Designing a minibinder against a PH domain-containing protein

The binder covers a long, largely hydrophobic helical surface on a PH (Pleckstrin Homology) domain-containing protein from Edaphobacter aggregans, along with an adjoining patch of charged strands and loops. It has 85 residues and lays two helices across this site.

Target sequence: MRFYAQARLARISLPLLNLVACACQIQSTVRHPSTDHTLMAIFWGLITFLNAIAFWGTYWKVTPQGLLESRAMFLRRAIPYDIIQDVSPDDSPRGKQDNSRIRVSILLGKPLLVRPDEYERFVSALEQHLDPVLIHV

Starting binder: HHHHGDGDDDEDDEEEREREEKIEELLDKLFALYLKNFDKQMDKFKKLAAAKGSPDEAKASADFNAASGQLGQTNLAYLYTYVFN

Structure prediction before any mutation:
Amino acid sequence: MRFYAQARLARISLPLLNLVACACQIQSTVRHPSTDHTLMAIFWGLITFLNAIAFWGTYWKVTPQGLLESRAMFLRRAIPYDIIQDVSPDDSPRGKQDNSRIRVSILLGKPLLVRPDEYERFVSALEQHLDPVLIHV
Amino acid sequence: HHHHGDGDDDEDDEEEREREEKIEELLDKLFALYLKNFDKQMDKFKKLAAAKGSPDEAKASADFNAASGQLGQTNLAYLYTYVFN
């Protein structure tokens, strides 16, 4: 069960605007051929590819073995359930609500702060593997 | 839950919370900068298209590539911050 960051205007807008900018670079390269334009077009091809990897390869996964964090398709952290001490809403001074940021407290480690795109499904997935007394959301 | 109210472990929570707040602020600033630089690239795109065949074409081309590079670098800074933080 995979959970992305909460959809924000940037997550939707940035890939779309990136595609427009890439198209503008390609058209300018066709209309004004030069080495500099071609190198910039290759650069934009790489940027477009990196945007896809960054936004679709960055997520949290609830597995039978633990909570996994992927960053750009690379496994960053694997958190076994037996070291999770608490799952609660993050009550930061700016955490006016709508934030939907969840704090996962970890034994002898820094807490994990997560903004899942499907809040209730994320909590329900964790409830399947944790003692309910640890979950306060 | 009494573990929540215990102040002994709050230092690590507070540090991580502050880090996440700074990351979110940086992402917001980078997105705002991206929008500014996107408008600049669009402006230079139009000027380059209008300058075809004129004495200004070389300068318009350099201006567009510079704006395009700046926009791409801002995009990469956003992605770096988003992925690694």

All structures and binding effects here come from computation, and none is an experimental observation. Every mutation is in the binder, and each mutant is compared with the baseline, the best design so far.

1. Problem: What happens to binding in the G72S mutant? Solution: It is predicted to stay put. Gly72, in the second helix, only grazes the target's Phe43, Trp44 and Ile47. Serine rests against the first two, but binder Asn65 and Ser68 lose hydrogen bonds to the target, perhaps offsetting the closer fit.

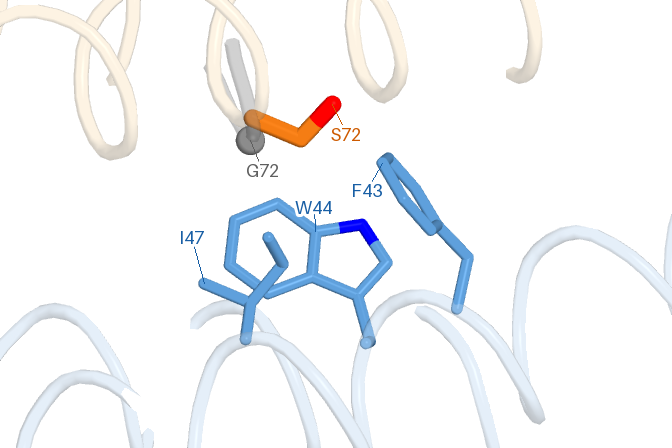
G72S beside target Phe43, Trp44 and Ile47, with the old side chain gray, the new one orange and target residues blue. Here and below, any dashes link polar atoms that lie close in one sampled model; the text follows the consensus of the predictions, so the two can differ.

2. Problem: Does the E25W, A49Y mutant improve binding? Solution: No, predicted binding is neither better nor worse. Both sites lie in the first helix. Glu25 brushes target Arg94, while tryptophan finds no lasting partner. Ala49 skims target His32, whereas tyrosine lies against Gln27 and Arg31 and hydrogen-bonds to Arg31 through its backbone.

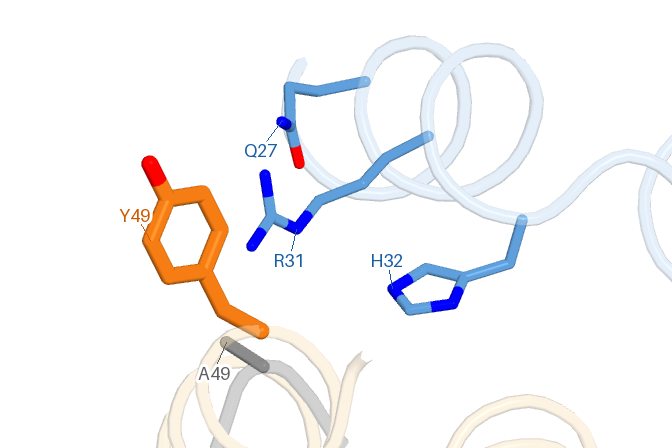
A49Y with target Gln27, Arg31 and His32.

3. Problem: If I introduce F31Y and E57D, does binding go down? Solution: No, it is expected to hold steady. Tyr31 keeps phenylalanine's contact with target Ala10 and Leu14, and its hydroxyl allows a hydrogen bond to Ser13. The shorter Asp57 still hydrogen-bonds to target His32 but no longer leans on it.

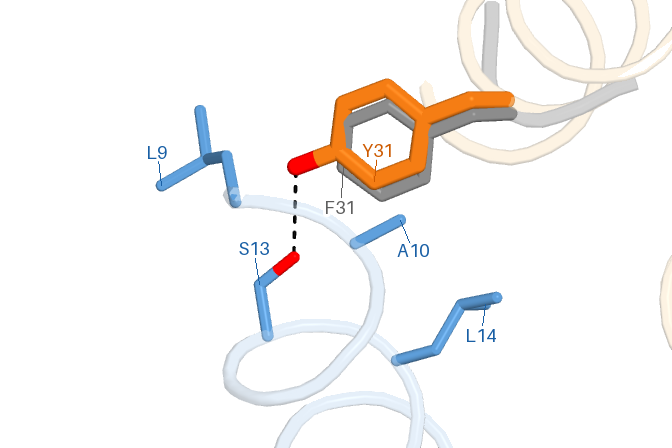
F31Y with target Ala10, Ser13 and Leu14.

4. Problem: Do F38Y and L79R leave the target bound more firmly than the baseline does? Solution: No, just as firmly, by prediction. Tyr38 covers target Leu17, Val20 and Ala21 as phenylalanine does. Arg79 gives up leucine's hydrophobic contact with target Leu50 and Phe55, but keeps Ala54 and hydrogen-bonds to Asn51, which may compensate.

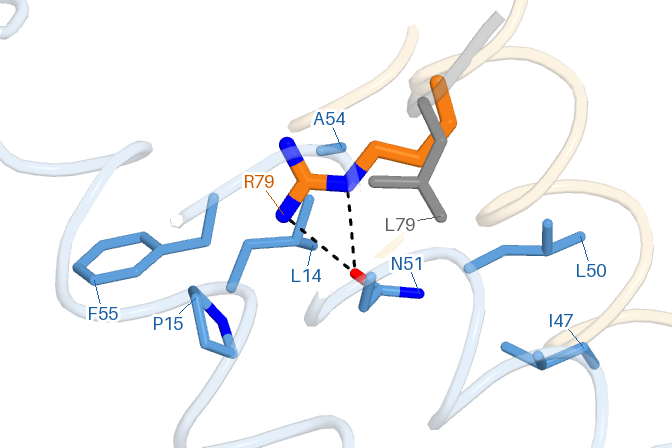
L79R with target Leu50, Asn51, Ala54 and Phe55.

5. Problem: What does H1Q do to binding? Solution: Predicted binding stays where it is. Neither histidine nor glutamine at the binder's N-terminal tip makes lasting contact with the target.

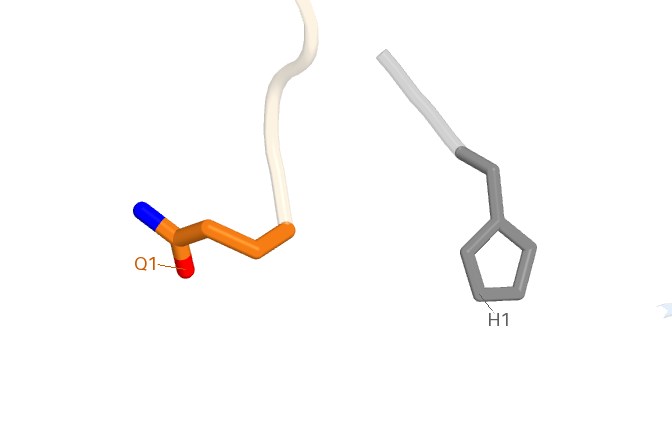
H1Q, with the old binder laid onto the new pose and no target residue close enough to draw.

6. Problem: Is the E16D, M42N mutant an improvement? Solution: No, it is predicted to be neither better nor worse. Glu16 rests on target Pro111 and Met42 on Cys24, and both shorter replacements only graze those partners. Binder Phe84 meanwhile reaches target Phe74 and Leu75, possibly making up the difference.

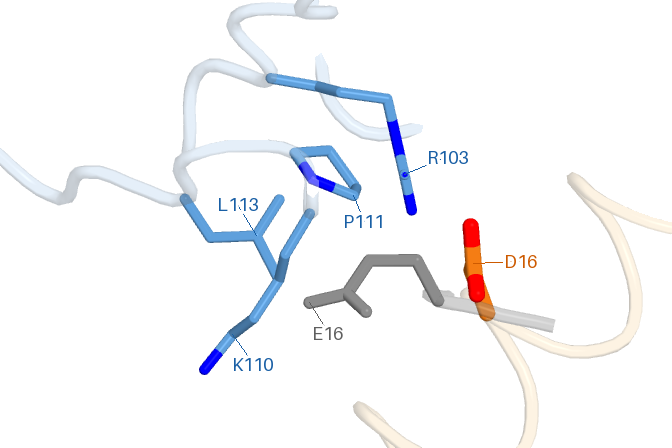
E16D with target Arg103 and Pro111.

7. Problem: If I introduce A49L and V83A, does binding drop? Solution: No, modelled binding holds. Leu49 loses alanine's faint touch on target His32. Near the end of the second helix, Ala83 keeps target Ala54 but lacks valine's reach to Arg71 and Ala72, and binder Phe84 takes over the contact with Ala72.

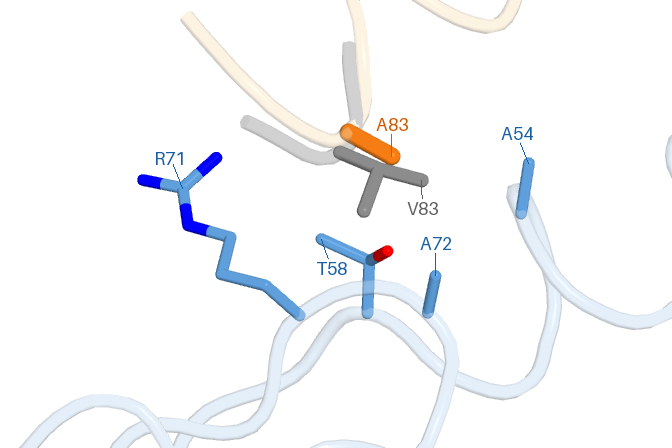
V83A with target Ala54, Arg71 and Ala72.

8. Problem: I'm curious whether L71A holds the target more firmly. Does it? Solution: No, it is expected to bind just as firmly. Alanine still meets target Trp44, as leucine does, so a small side chain seems sufficient here. Binder Tyr34 loses its hydrogen bond to the backbone of target Asn18 without evident cost.

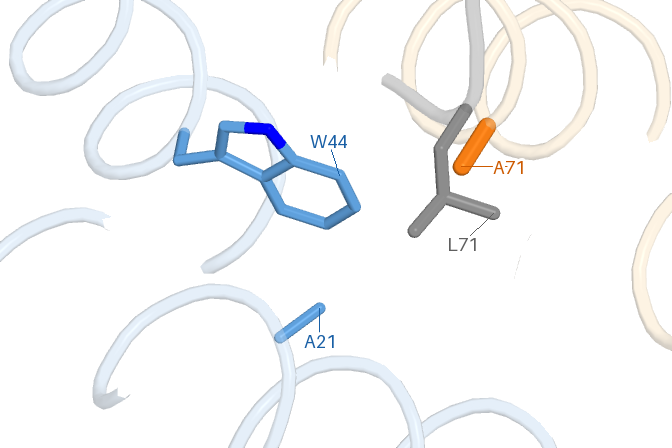
L71A with target Ala21 and Trp44.

9. Problem: What happens to binding with A49Q and L71W? Solution: It is predicted to go down. Gln49 trades alanine's light touch on target His32 for hydrogen bonds to Gln27 and Arg31. Trp71 extends beyond target Trp44 to Leu17 and Ala21, while binder Phe38 and Gln41 lose Ala21. The bulky ring may crowd the first helix, though the mutations are not tested separately.

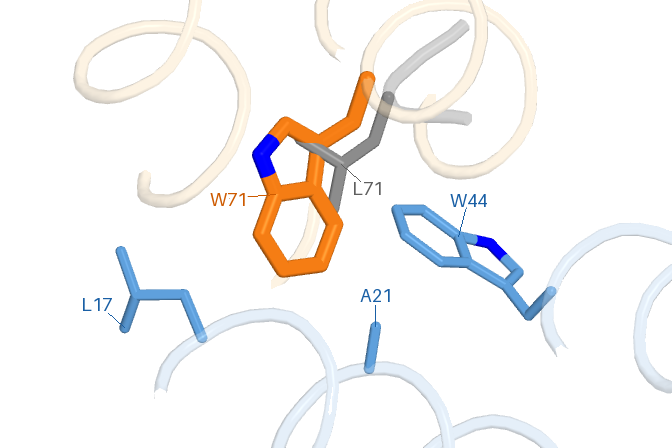
L71W with target Leu17, Ala21 and Trp44.

10. Problem: Does the L48I, K52E mutant represent an improvement? Solution: No, computed binding is no better or worse. Ile48 loosens leucine's contact with target His32. In the loop between the helices, Glu52 forms a salt bridge with target Arg31, but gives up lysine's hydrogen bond to that residue's backbone and its contact with His32. The exchange appears even.

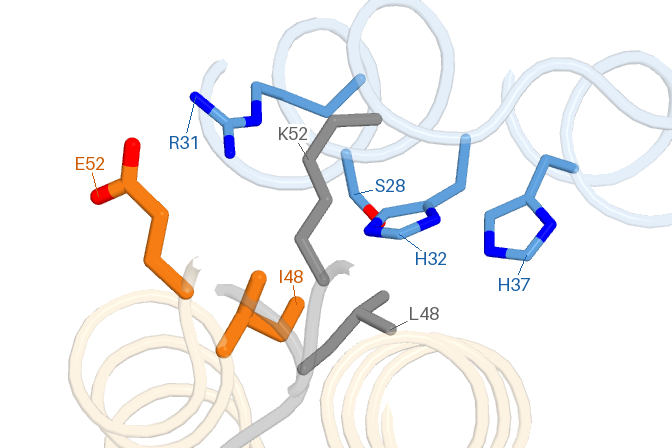
L48I and K52E with target Ser28, Arg31 and His32.

11. Problem: If I introduce R17L and Y82Q, does binding go down? Solution: No, it is predicted to hold steady. Arg17 forms salt bridges with target Asp90 and Asp91 but sits near the like-charged Arg103. Leucine drops both the attraction and the repulsion, lying against target Ser92 and Leu113. Gln82 keeps the backbone hydrogen bond to target Arg71 but loses tyrosine's contact with Ala54, Phe55 and Thr58.

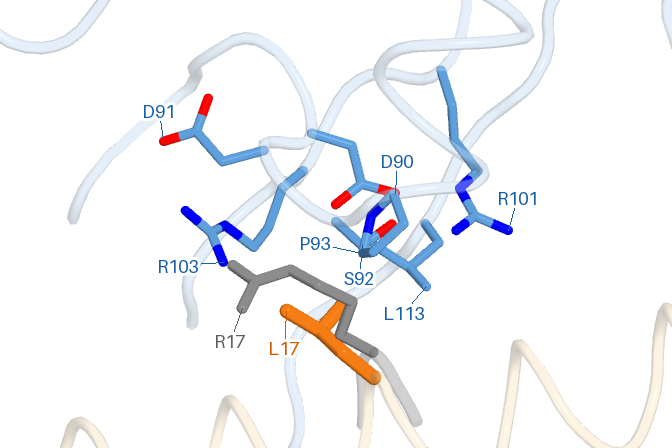
R17L with target Asp90, Asp91, Ser92, Arg103 and Leu113.

12. Problem: Does F38M leave the target more firmly bound? Solution: No, the predicted grip is the same. Methionine preserves the hydrophobic contact with target Val20 and Ala21, and binder Phe31 picks up Leu17, which position 38 releases. An aromatic ring seems optional here.

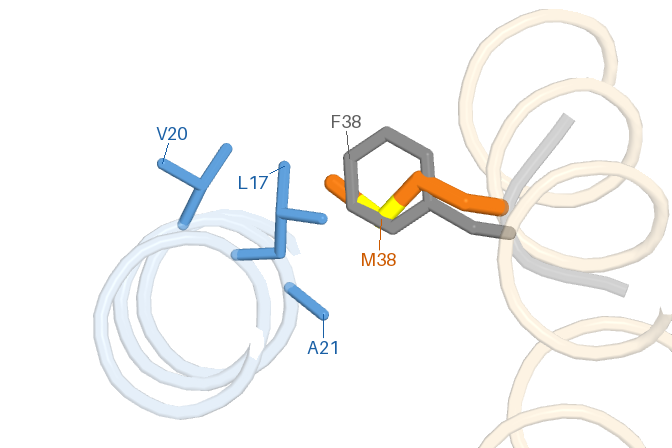
F38M with target Leu17, Val20 and Ala21.

13. Problem: What happens to binding in the R17S mutant? Solution: It is predicted to go up, and this mutant becomes the baseline. Serine replaces arginine's salt bridges with a hydrogen bond to target Asp90 and removes the positive charge beside Arg103. Binder Glu20 now meets target Arg101, and Glu24 gains contact with Arg115 and a salt bridge to Arg94. A small, neutral residue plausibly lets this acidic helix settle among the target's arginines. Leucine also removes the charge, but is larger, cannot make that hydrogen bond and is seen only alongside Y82Q.

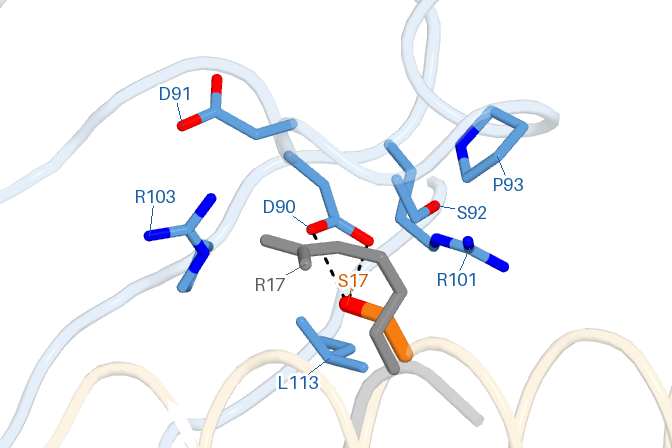
R17S with target Asp90, Arg101 and Arg103.

14. Problem: Is adding E21D and N65L an improvement? Solution: Yes, a predicted improvement, and both join R17S in the baseline. Asp21 keeps glutamate's hydrogen bond to target Ser92, salt bridge to Arg101 and contact with Arg94, losing the bond to Arg94's backbone. Binder Ser17 gains a backbone hydrogen bond to Arg101. Leu65 exchanges asparagine's hydrogen bonds to target Gln25 and His37 for broader contact across Asp36, His37 and Met40. A closer fit at either site could explain the gain, so neither mutation can take sole credit.

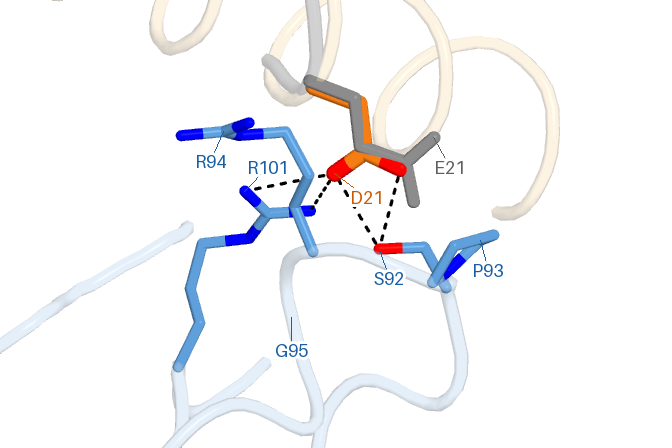
E21D with target Ser92, Arg94 and Arg101.

15. Problem: If I introduce N75Q, does binding fall? Solution: No, it is expected to stay level. The longer amide keeps the hydrogen bond to target Asn51 and the contact with Ile47. It now only rests against target Asn18, which gains a hydrogen bond from binder Tyr34 instead.

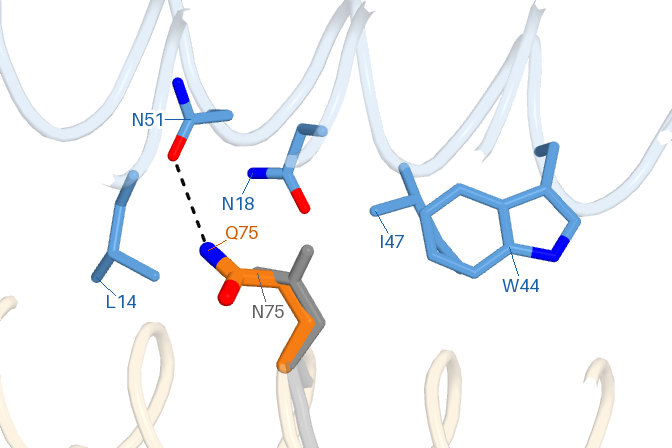
N75Q with target Asn18, Ile47 and Asn51.

16. Problem: I wonder whether D28E and N85F secure the target more firmly. Do they? Solution: No, just as firmly in the model. Either acid at position 28 forms a salt bridge with target Arg94. At the binder's C-terminus, phenylalanine only skims target Arg71, much as asparagine skims Arg71 and Arg76.

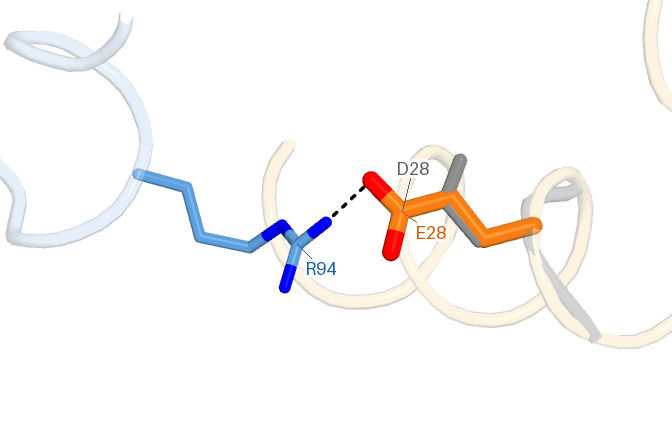
D28E with target Arg94.

17. Problem: What happens to binding with L35V and L65H? Solution: It likely stays put, according to the prediction. Valine, like leucine at position 35, merely brushes target Leu17. His65 keeps target Asp36 and Met40, although both it and binder Phe64 lose His37. Position 65 therefore does not appear to require leucine specifically.

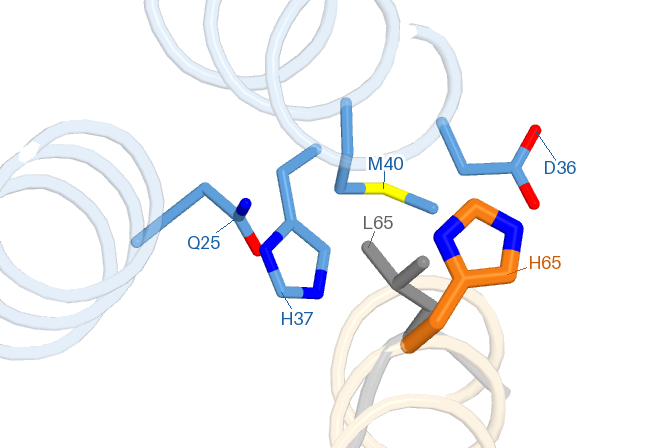
L65H with target Asp36, His37 and Met40.

18. Problem: Does M42E represent an improvement? Solution: No, predicted binding is neither better nor worse. Methionine lies against target Cys24, whereas glutamate only grazes Val20 and Cys24. Together with the earlier asparagine, this suggests that the contact contributes little.

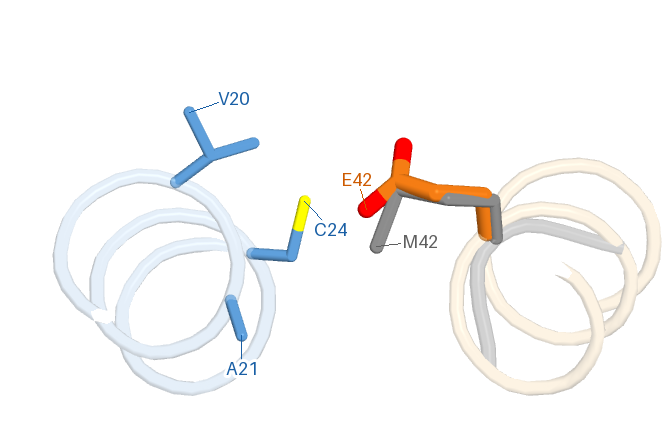
M42E with target Val20 and Cys24.

19. Problem: If I introduce E20Q and Y82L, does binding go down? Solution: No, computed binding holds steady. Gln20 lies against target Arg101 and Leu113 as glutamate does, so its charge seems dispensable. Leu82 loses target Ala54 and Thr58 but retains Phe55 and the backbone hydrogen bond to Arg71.

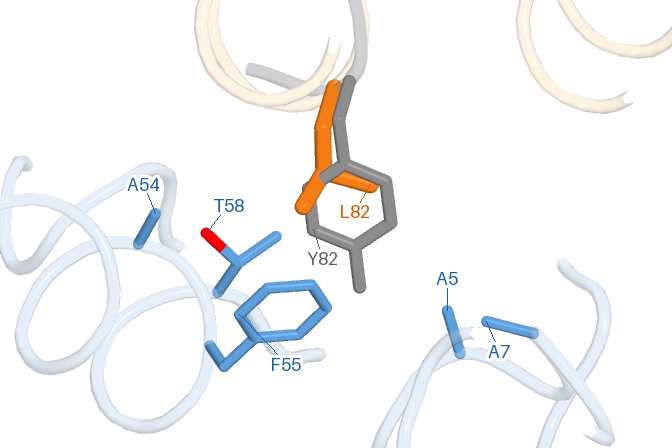
Y82L with target Ala54, Phe55 and Thr58.

The best design overall is mutant 14, which carries R17S, E21D and N65L and is predicted to bind better than the starting binder.

Final binder: HHHHGDGDDDEDDEEESEREDKIEELLDKLFALYLKNFDKQMDKFKKLAAAKGSPDEAKASADFLAASGQLGQTNLAYLYTYVFN

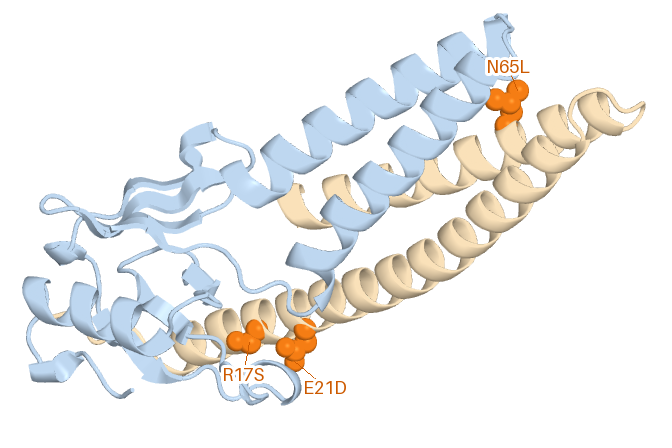
The whole final complex, with the target pale blue, the binder pale orange and the side chains that differ from the start as orange spheres.

What does this target want from a binder? At its charged patch, the predictions favor a small polar residue at binder position 17, hydrogen-bonding to target Asp90, over an arginine close to target Arg103. Acids at binder positions 16, 21, 24 and 28 complement target Lys110, Arg101, Arg115 and Arg94. Asp21 and Leu65 are favored as a pair, with histidine apparently acceptable at 65.

Along the target's helices, the modelled interface rests on hydrophobic side chains. Binder Phe31, Tyr34, Phe38 and Phe45 cover the stretch from target Ala10 to Gln27, while Phe64, Leu65, Leu76, Tyr78, Leu79 and Tyr82 follow target His37, Met40, Ile47 and Phe55. Polar groups at binder positions 57, 61, 68 and 75 supply hydrogen bonds to target His32, His37, Gln25, Trp44, Asn18 and Asn51. Several of these positions tolerate substitution, and others remain untested.

The predictions favor keeping position 71 modest in size, as alanine or leucine, and avoiding the combination of Trp71 and Gln49. Simply adding contacts, as at positions 49 and 72, brings no predicted gain in these mutants.